The starting design is a 118-residue nanobody that lies across a strand and a helix of its target, butyrate kinase from Clostridia (the sequence used may be just one domain of the enzyme). All structures and effects described here are computer predictions, and none has been confirmed by experiment.

Target sequence: MKILVMNCGSSSLKYQLLDMENNKVLAKGLAERIGISDSLLTHQAEGKEKVKIQRDMKITEAIQLVWKFSG

Starting nanobody: QVQLQESGGGLVQAGGSLRLSCAASAALSRFDGVGWYRQAPGKERAAAAAAFRGAKNAAADSVKGRFTISRDNAKNTVYLQMNSLKPEDTAVYYCAASRPGSYYWDYWGQGTQVTVSS

This is the structural model for those sequences.
């Protein structure tokens, strides 16, 4: 079972994606400037290079990107 | 159901260039994102480059400035231009696409082999 744990600020989202069956952190990251121009998602999956996505984004779009790159 | 088919892989010397193509069986406007993943020998598949509607194109740090993702909507085709190739770029390259609002890469190609010799 995979669970996304999120800490939300007023325009930011810090997260970890957890594999609860194996007690592993599968991915972590930070979305900044959510709901403002030039939002930035910085995502890093376990053992992989960082991926940075720069676009205007709302919180739902940021969450969709997190799941897309964590799979 | 949408199908993706990669082509353009092959053997190239270090410092060379290749352009990969990904032909989609549906209009590219049906996707909000397209991407190229690669799987090197003994490693897990990882994102190399991605393009999302309204975003600057994304790339892994190791390929930044060398790989460029683009599309031709008239041909329903996504491209990956790979320049200044290195032996560590040797991998099977997969095309992926996602529908608007999806949490996943909904469609994947079968992969094309790229081999960079020194």

Residues are numbered sequentially along each chain, without an antibody numbering scheme. The binder's CDR2 follows the target strand, with Lys56 making a backbone-to-backbone hydrogen bond to target Gln54. Binder Phe52 bridges strand and helix, touching target Ile53, Leu65, Lys68 and Phe69. CDR3 covers the helix and converges on target Lys68, while the framework meets the target loop at Lys48 and Glu49. Each mutant is built on the best design so far, the incumbent, and compared with it.

The first mutant is Tyr103His/Tyr104Gly, and its predicted hold on the target is looser. In the starting design, Tyr103 rests against target Ile63, Gln64 and Trp67, and both tyrosines hydrogen-bond through their backbones to target Lys68. The mutant has no reliable placement. A smaller ring beside a flexible glycine may unsettle this stretch of CDR3.

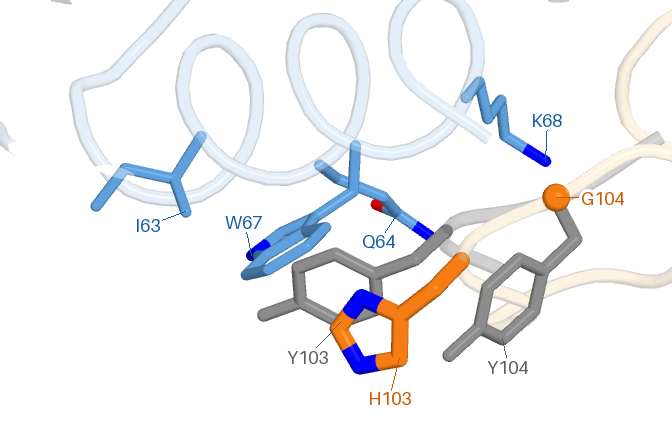
Tyr103His/Tyr104Gly near target Ile63, Gln64, Trp67 and Lys68, with old side chains in gray, new ones in orange and target residues in blue. In every panel, a dashed line is a polar contact in that particular model; only those that persist from model to model count as bonds in the text.

With Lys56Tyr/Tyr104Met, the modelled interaction benefits greatly, and this mutant becomes the incumbent. Met104 keeps the backbone bond to target Lys68, while Tyr56 gives up target Gln54 and finds no lasting partner. Binder Phe52 now touches target Arg55 as Ala55 lets go of it. Binder Arg53 gains a salt bridge to target Glu61, though it also sits near the like-charged Arg55. These shifts do not clearly explain so large a gain.

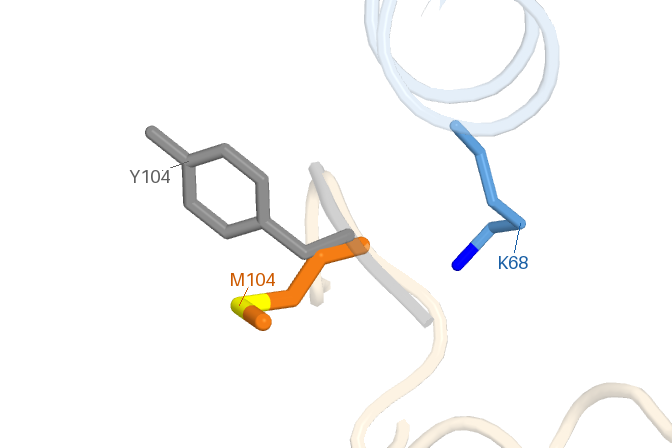
Tyr104Met beside target Lys68.

Arg53Lys/Ala58Tyr is predicted to be strongly unfavorable for binding. These CDR2 replacements alter the arginine that pairs with target Glu61 and enlarge the alanine that touches target Ile53. The mutant's position is too uncertain to show which matters.

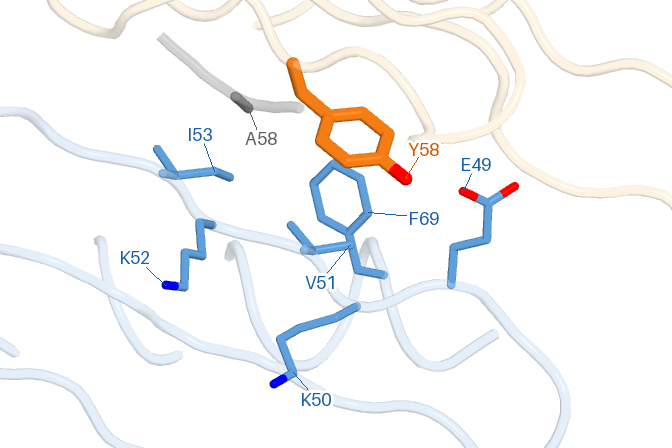
Ala58Tyr near target Glu49 through Ile53 and Phe69.

Introducing Phe52Thr/Tyr103Arg sharply lowers predicted affinity, leaving no dependable arrangement of the complex. Both lost rings cover hydrophobic patches on the target. Threonine probably cannot span the gap from strand to helix, and arginine brings positive charge close to target Lys68.

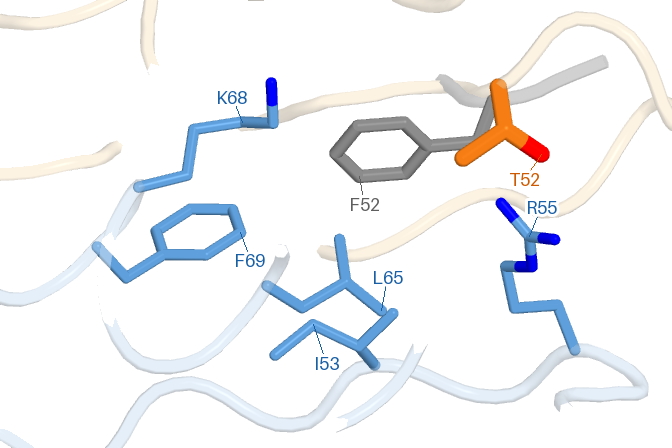
Phe52Thr, overlaid on the earlier design's pose, among target Ile53, Arg55, Leu65, Lys68 and Phe69.

Tyr56Lys/Ala58Tyr likely makes a tighter binder than the incumbent, and takes its place. The restored Lys56 recovers its backbone pairing with target Gln54. Where Ala58 touched only target Ile53, Tyr58 lies along Val51, Lys52 and Ile53 and hydrogen-bonds to the backbone of Lys50. Binder Asp32 also gains a salt bridge to target Arg55, while binder Arg38 loses one to target Glu49. Since Tyr58 appeared in an earlier losing mutant, its value seems to depend on its neighbors.

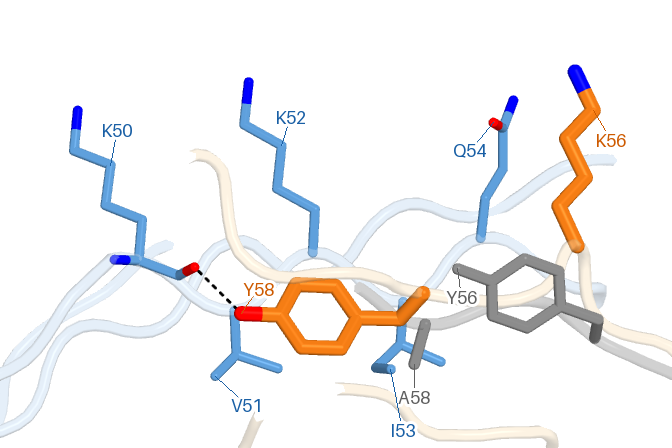
Ala58Tyr and Tyr56Lys along target Lys50 through Gln54.

Next is Tyr58Gln/Met104Tyr, whose computed grip is much looser, with no well-defined complex. Glutamine can form hydrogen bonds but lacks the flat face that Tyr58 lays on the target strand. It is the likelier cause, since the starting design already accommodated Tyr104.

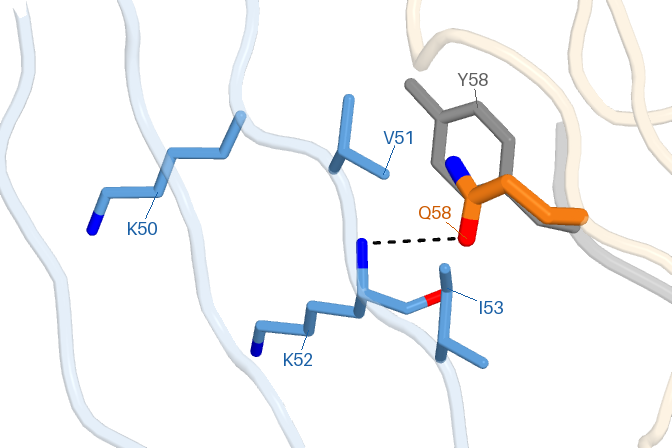
Tyr58Gln beside target Lys50, Val51, Lys52 and Ile53.

With Phe52Ala/Tyr103Trp, the predicted interaction suffers badly and the binder's placement becomes uncertain. Alanine would leave a gap where Phe52 meets target Ile53, Leu65 and Phe69. A larger ring at binder position 103 does not compensate, and may itself fit poorly.

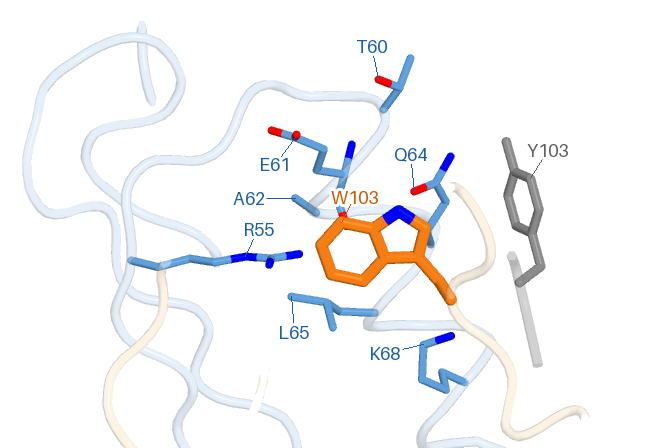
Tyr103Trp, overlaid on the earlier design's pose, near target Arg55, Glu61, Gln64, Leu65 and Lys68.

Phe52Tyr/Tyr58Asn is computed to be very unfavorable for binding. It adds a hydroxyl in the largely hydrophobic site around Phe52 and removes the ring covering target Val51 through Ile53. Either could be costly, and no trustworthy structure emerges to separate them.

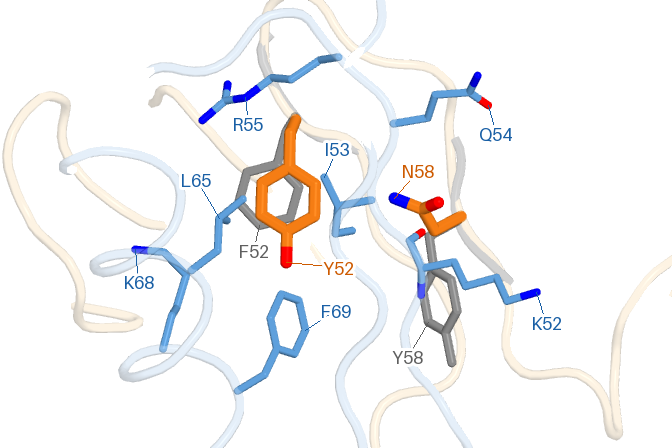
Phe52Tyr/Tyr58Asn, overlaid on the earlier design's pose, near target Lys52 through Arg55, Leu65, Lys68 and Phe69.

Introducing Ala55Trp/Tyr58Asp greatly reduces modelled affinity, and the binder finds no clear seat. Binder Ala55 sits against target Arg55, where tryptophan may be too bulky. Aspartate at 58 could in principle suit the nearby target lysines, but it cannot cover the strand as tyrosine does.

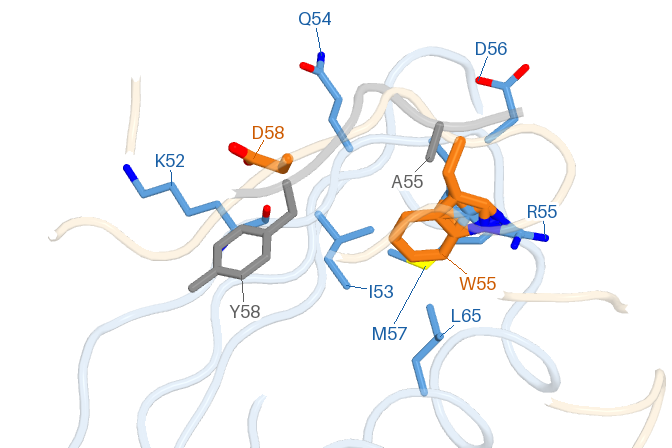
Ala55Trp/Tyr58Asp near target Lys52 through Met57 and Leu65.

Gly101Arg/Ser102Ile likely makes a far looser binder than the incumbent, again without a settled position. The original CDR3 residues hydrogen-bond through their backbones to target Gln64 and Lys68, respectively. Large side chains could crowd that approach or change the shape of the turn.

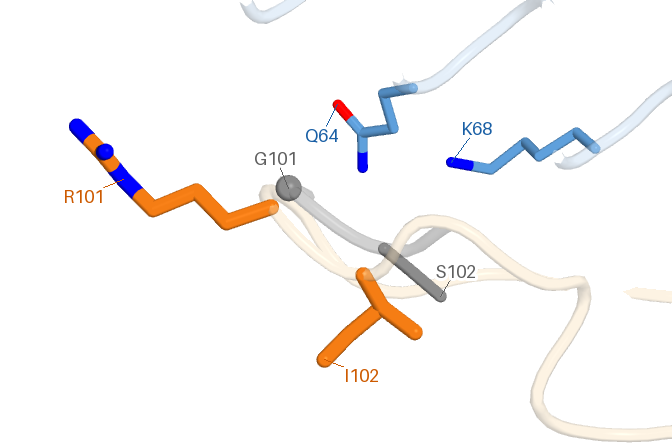
Gly101Arg/Ser102Ile beside target Gln64 and Lys68.

For Ala55Gly/Arg99Leu, the predicted hold is tighter, and both replacements carry into the new incumbent. Gly55 only grazes target Gln54 and Arg55, while binder Phe52 regains contact with Arg55. Binder position 99 has no persistent target contact before or after. Glycine may let CDR2 settle, or removing a positive charge may help against this lysine-rich site, but the contacts do not decide the matter.

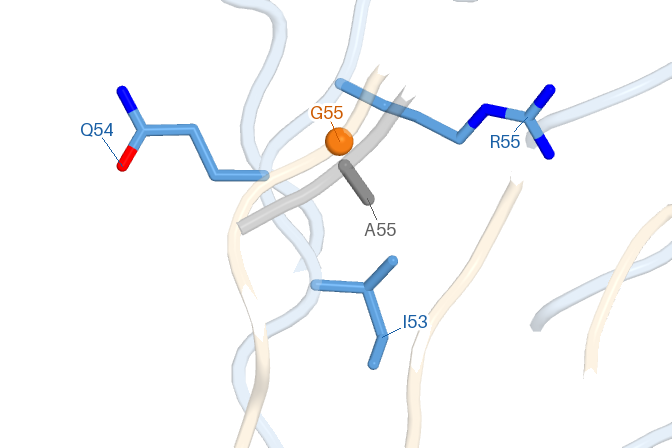
Ala55Gly beside target Ile53, Gln54 and Arg55.

With Phe52Leu/Tyr103Phe, the computed interaction suffers heavily, and no convincing complex forms. Both replacements are conservative: one trades the ring bridging strand and helix for a branched chain, and the other removes a hydroxyl from the ring beside target Gln64 and Trp67. Hydrophobicity alone appears insufficient for at least one of these sites.

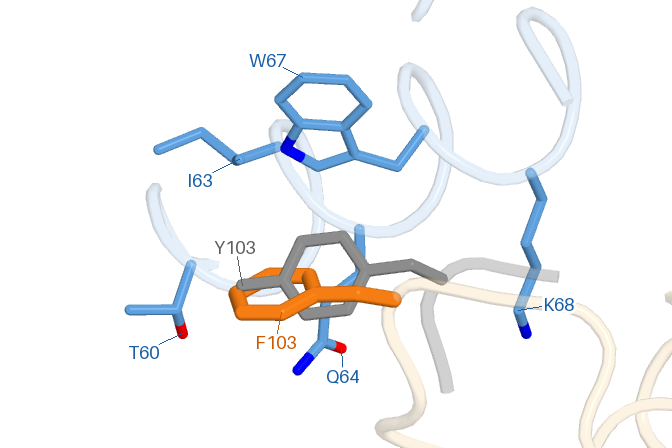
Tyr103Phe near target Thr60, Ile63, Gln64, Trp67 and Lys68.

Asp32Trp/Tyr103Lys is expected to be highly unfavorable for binding. It removes the CDR1 charge that pairs with target Arg55 and puts a positive side chain in place of the ring against target Ile63 and Trp67. Both are plausible costs, although the mutant cannot be placed with confidence.

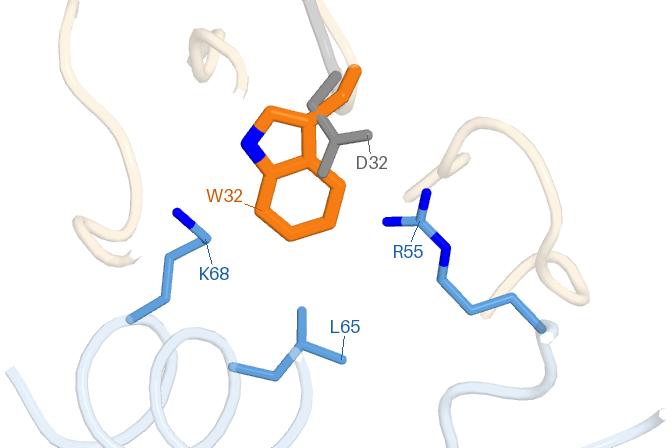
Asp32Trp, overlaid on the earlier design's pose, near target Arg55, Leu65 and Lys68.

Introducing Tyr58Ala/Met104Glu lowers predicted affinity substantially, and here the contacts can be followed. Glu104 keeps the backbone bond to target Lys68, but Ala58 retains only target Ile53, losing Lys50, Val51 and Lys52. Binder Phe52 slips off Ile53, and the salt bridges to target Arg55 and Lys48 disappear. New ones to target Glu49 and Glu61 do not make up the difference. This points toward Tyr58 as a support for the wider interface, though Glu104 may share the blame.

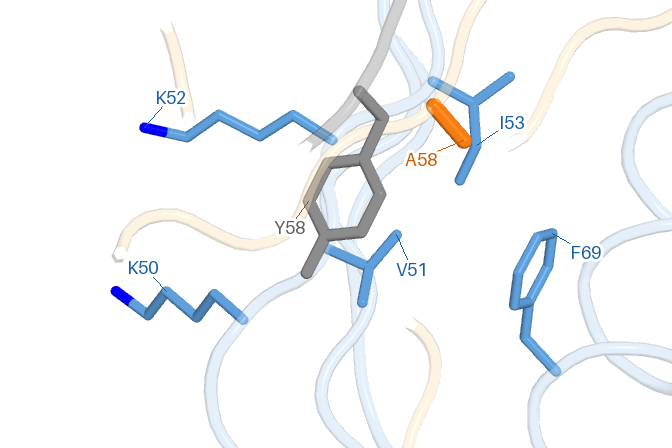
Tyr58Ala near target Lys50 through Ile53 and Phe69.

Ser102Tyr/Tyr103Gln likely makes a much looser binder than the incumbent, with no clear binding position. In effect, the ring moves one place along CDR3, where the backbone binds target Lys68. From there it presumably cannot cover target Ile63 and Trp67.

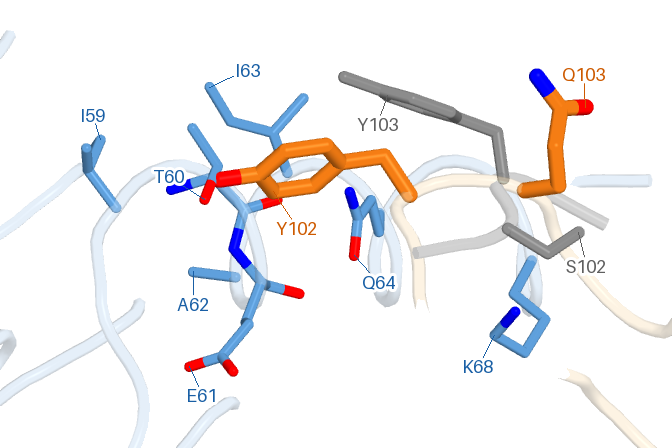
Ser102Tyr/Tyr103Gln, overlaid on the earlier design's pose, near target Ile59 through Gln64 and Lys68.

Next comes Lys56Leu/Gly101Asn, whose modelled hold is far looser. Leu56 loses the pairing with target Gln54, and Asn101 only brushes target Gln64, where glycine made a hydrogen bond. Binder Phe52 also leaves target Ile53, and binder Arg53 loses its bond to target Arg55. Tyr56 gave up Gln54 in a winning mutant, so that loss alone is an incomplete explanation, and the glycine may matter as well.

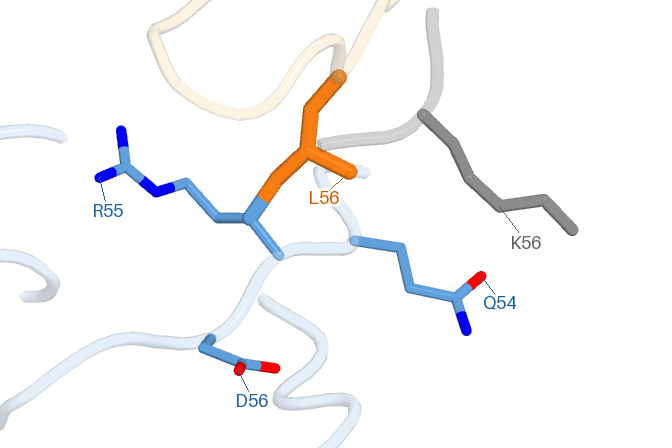
Lys56Leu beside target Gln54, Arg55 and Asp56.

With Tyr58Glu/Tyr103Val, the predicted interaction suffers severely and the complex is poorly defined. One tyrosine covered the target strand and the other the helix, and neither a flexible acid nor a short branched chain is likely to offer the same surface.

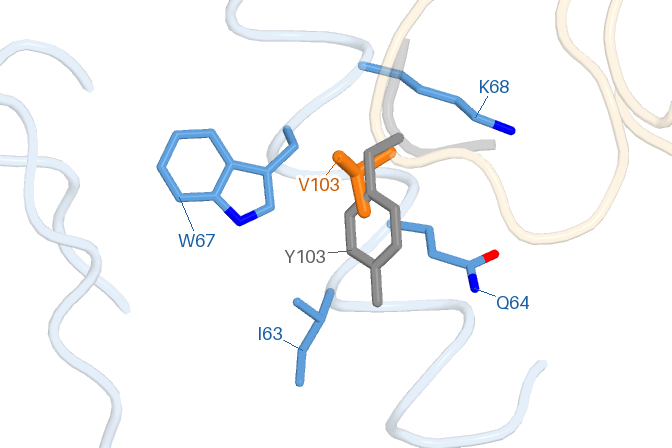
Tyr103Val near target Ile63, Gln64, Trp67 and Lys68.

Arg53Lys/Met104Tyr is predicted to be roughly neutral for binding, so the incumbent stays. Lys53 keeps the backbone bond to target Arg55, and Tyr104 the one to target Lys68. Main-chain contacts would explain this tolerance. Each replacement appeared earlier in a losing mutant, which suggests that its partner or background was responsible.

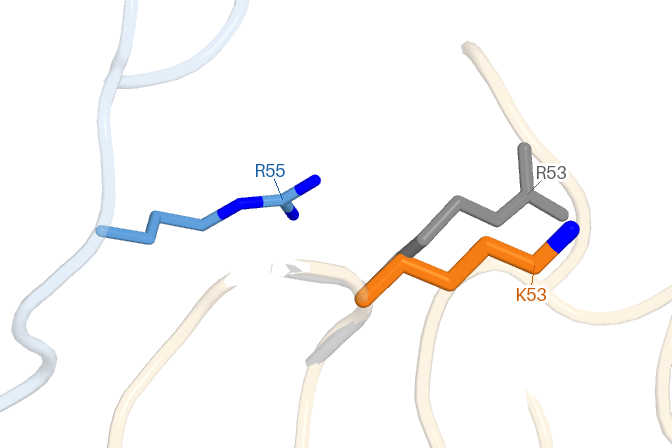
Arg53Lys beside target Arg55.

Introducing Gly55Ile/Tyr58Trp markedly lowers computed affinity and leaves the binder's position unresolved. Isoleucine adds bulk near target Gln54 and Arg55. Tryptophan keeps a ring at 58 but lacks tyrosine's shape and hydroxyl, so it may miss the bond to the backbone of target Lys50.

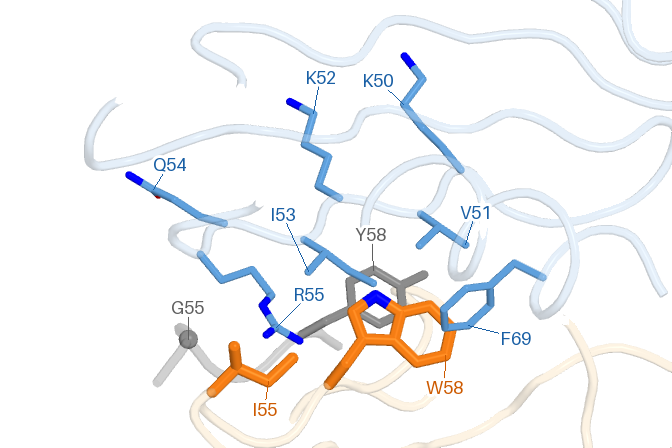
Gly55Ile/Tyr58Trp along target Lys50 through Arg55, with Phe69.

The best design overall is Ala55Gly/Ala58Tyr/Arg99Leu/Tyr104Met, with the original Lys56 back in place. It is predicted to bind far better than the starting design, and its interface is modelled with confidence.

Final nanobody: QVQLQESGGGLVQAGGSLRLSCAASAALSRFDGVGWYRQAPGKERAAAAAAFRGGKNYAADSVKGRFTISRDNAKNTVYLQMNSLKPEDTAVYYCAASLPGSYMWDYWGQGTQVTVSS

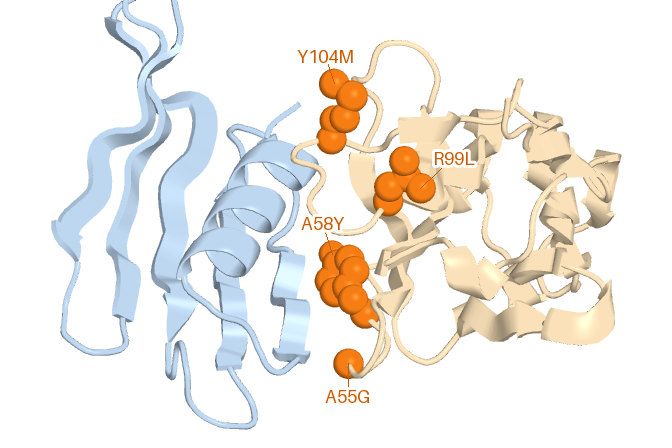
The final complex, with the target in pale blue, the binder in pale orange and side chains that differ from the start as orange spheres.

The predictions favor a binder with three aromatic anchors: Phe52 between the target's strand and helix, Tyr58 along target Lys50 through Ile53, and Tyr103 against target Ile63, Gln64 and Trp67. Every mutant that replaces one of them scores worse, even when the new residue is also aromatic. All replacements came in pairs, however, so individual contributions remain inferences.

Around those anchors, the favored design keeps binder positions 55, 101 and 102 small, Lys56 paired with target Gln54, and acidic Asp32 and Glu44 facing target Arg55 and Lys48. Binder Ser98 and Trp105, never varied, help surround target Lys68. Positions 53 and 104 bind through the backbone and allow some choice: arginine or lysine at the first, methionine or tyrosine at the second. The predictions argue against swapping the anchoring rings, trading them for charges, or adding bulk where the binder's loops run close to the target.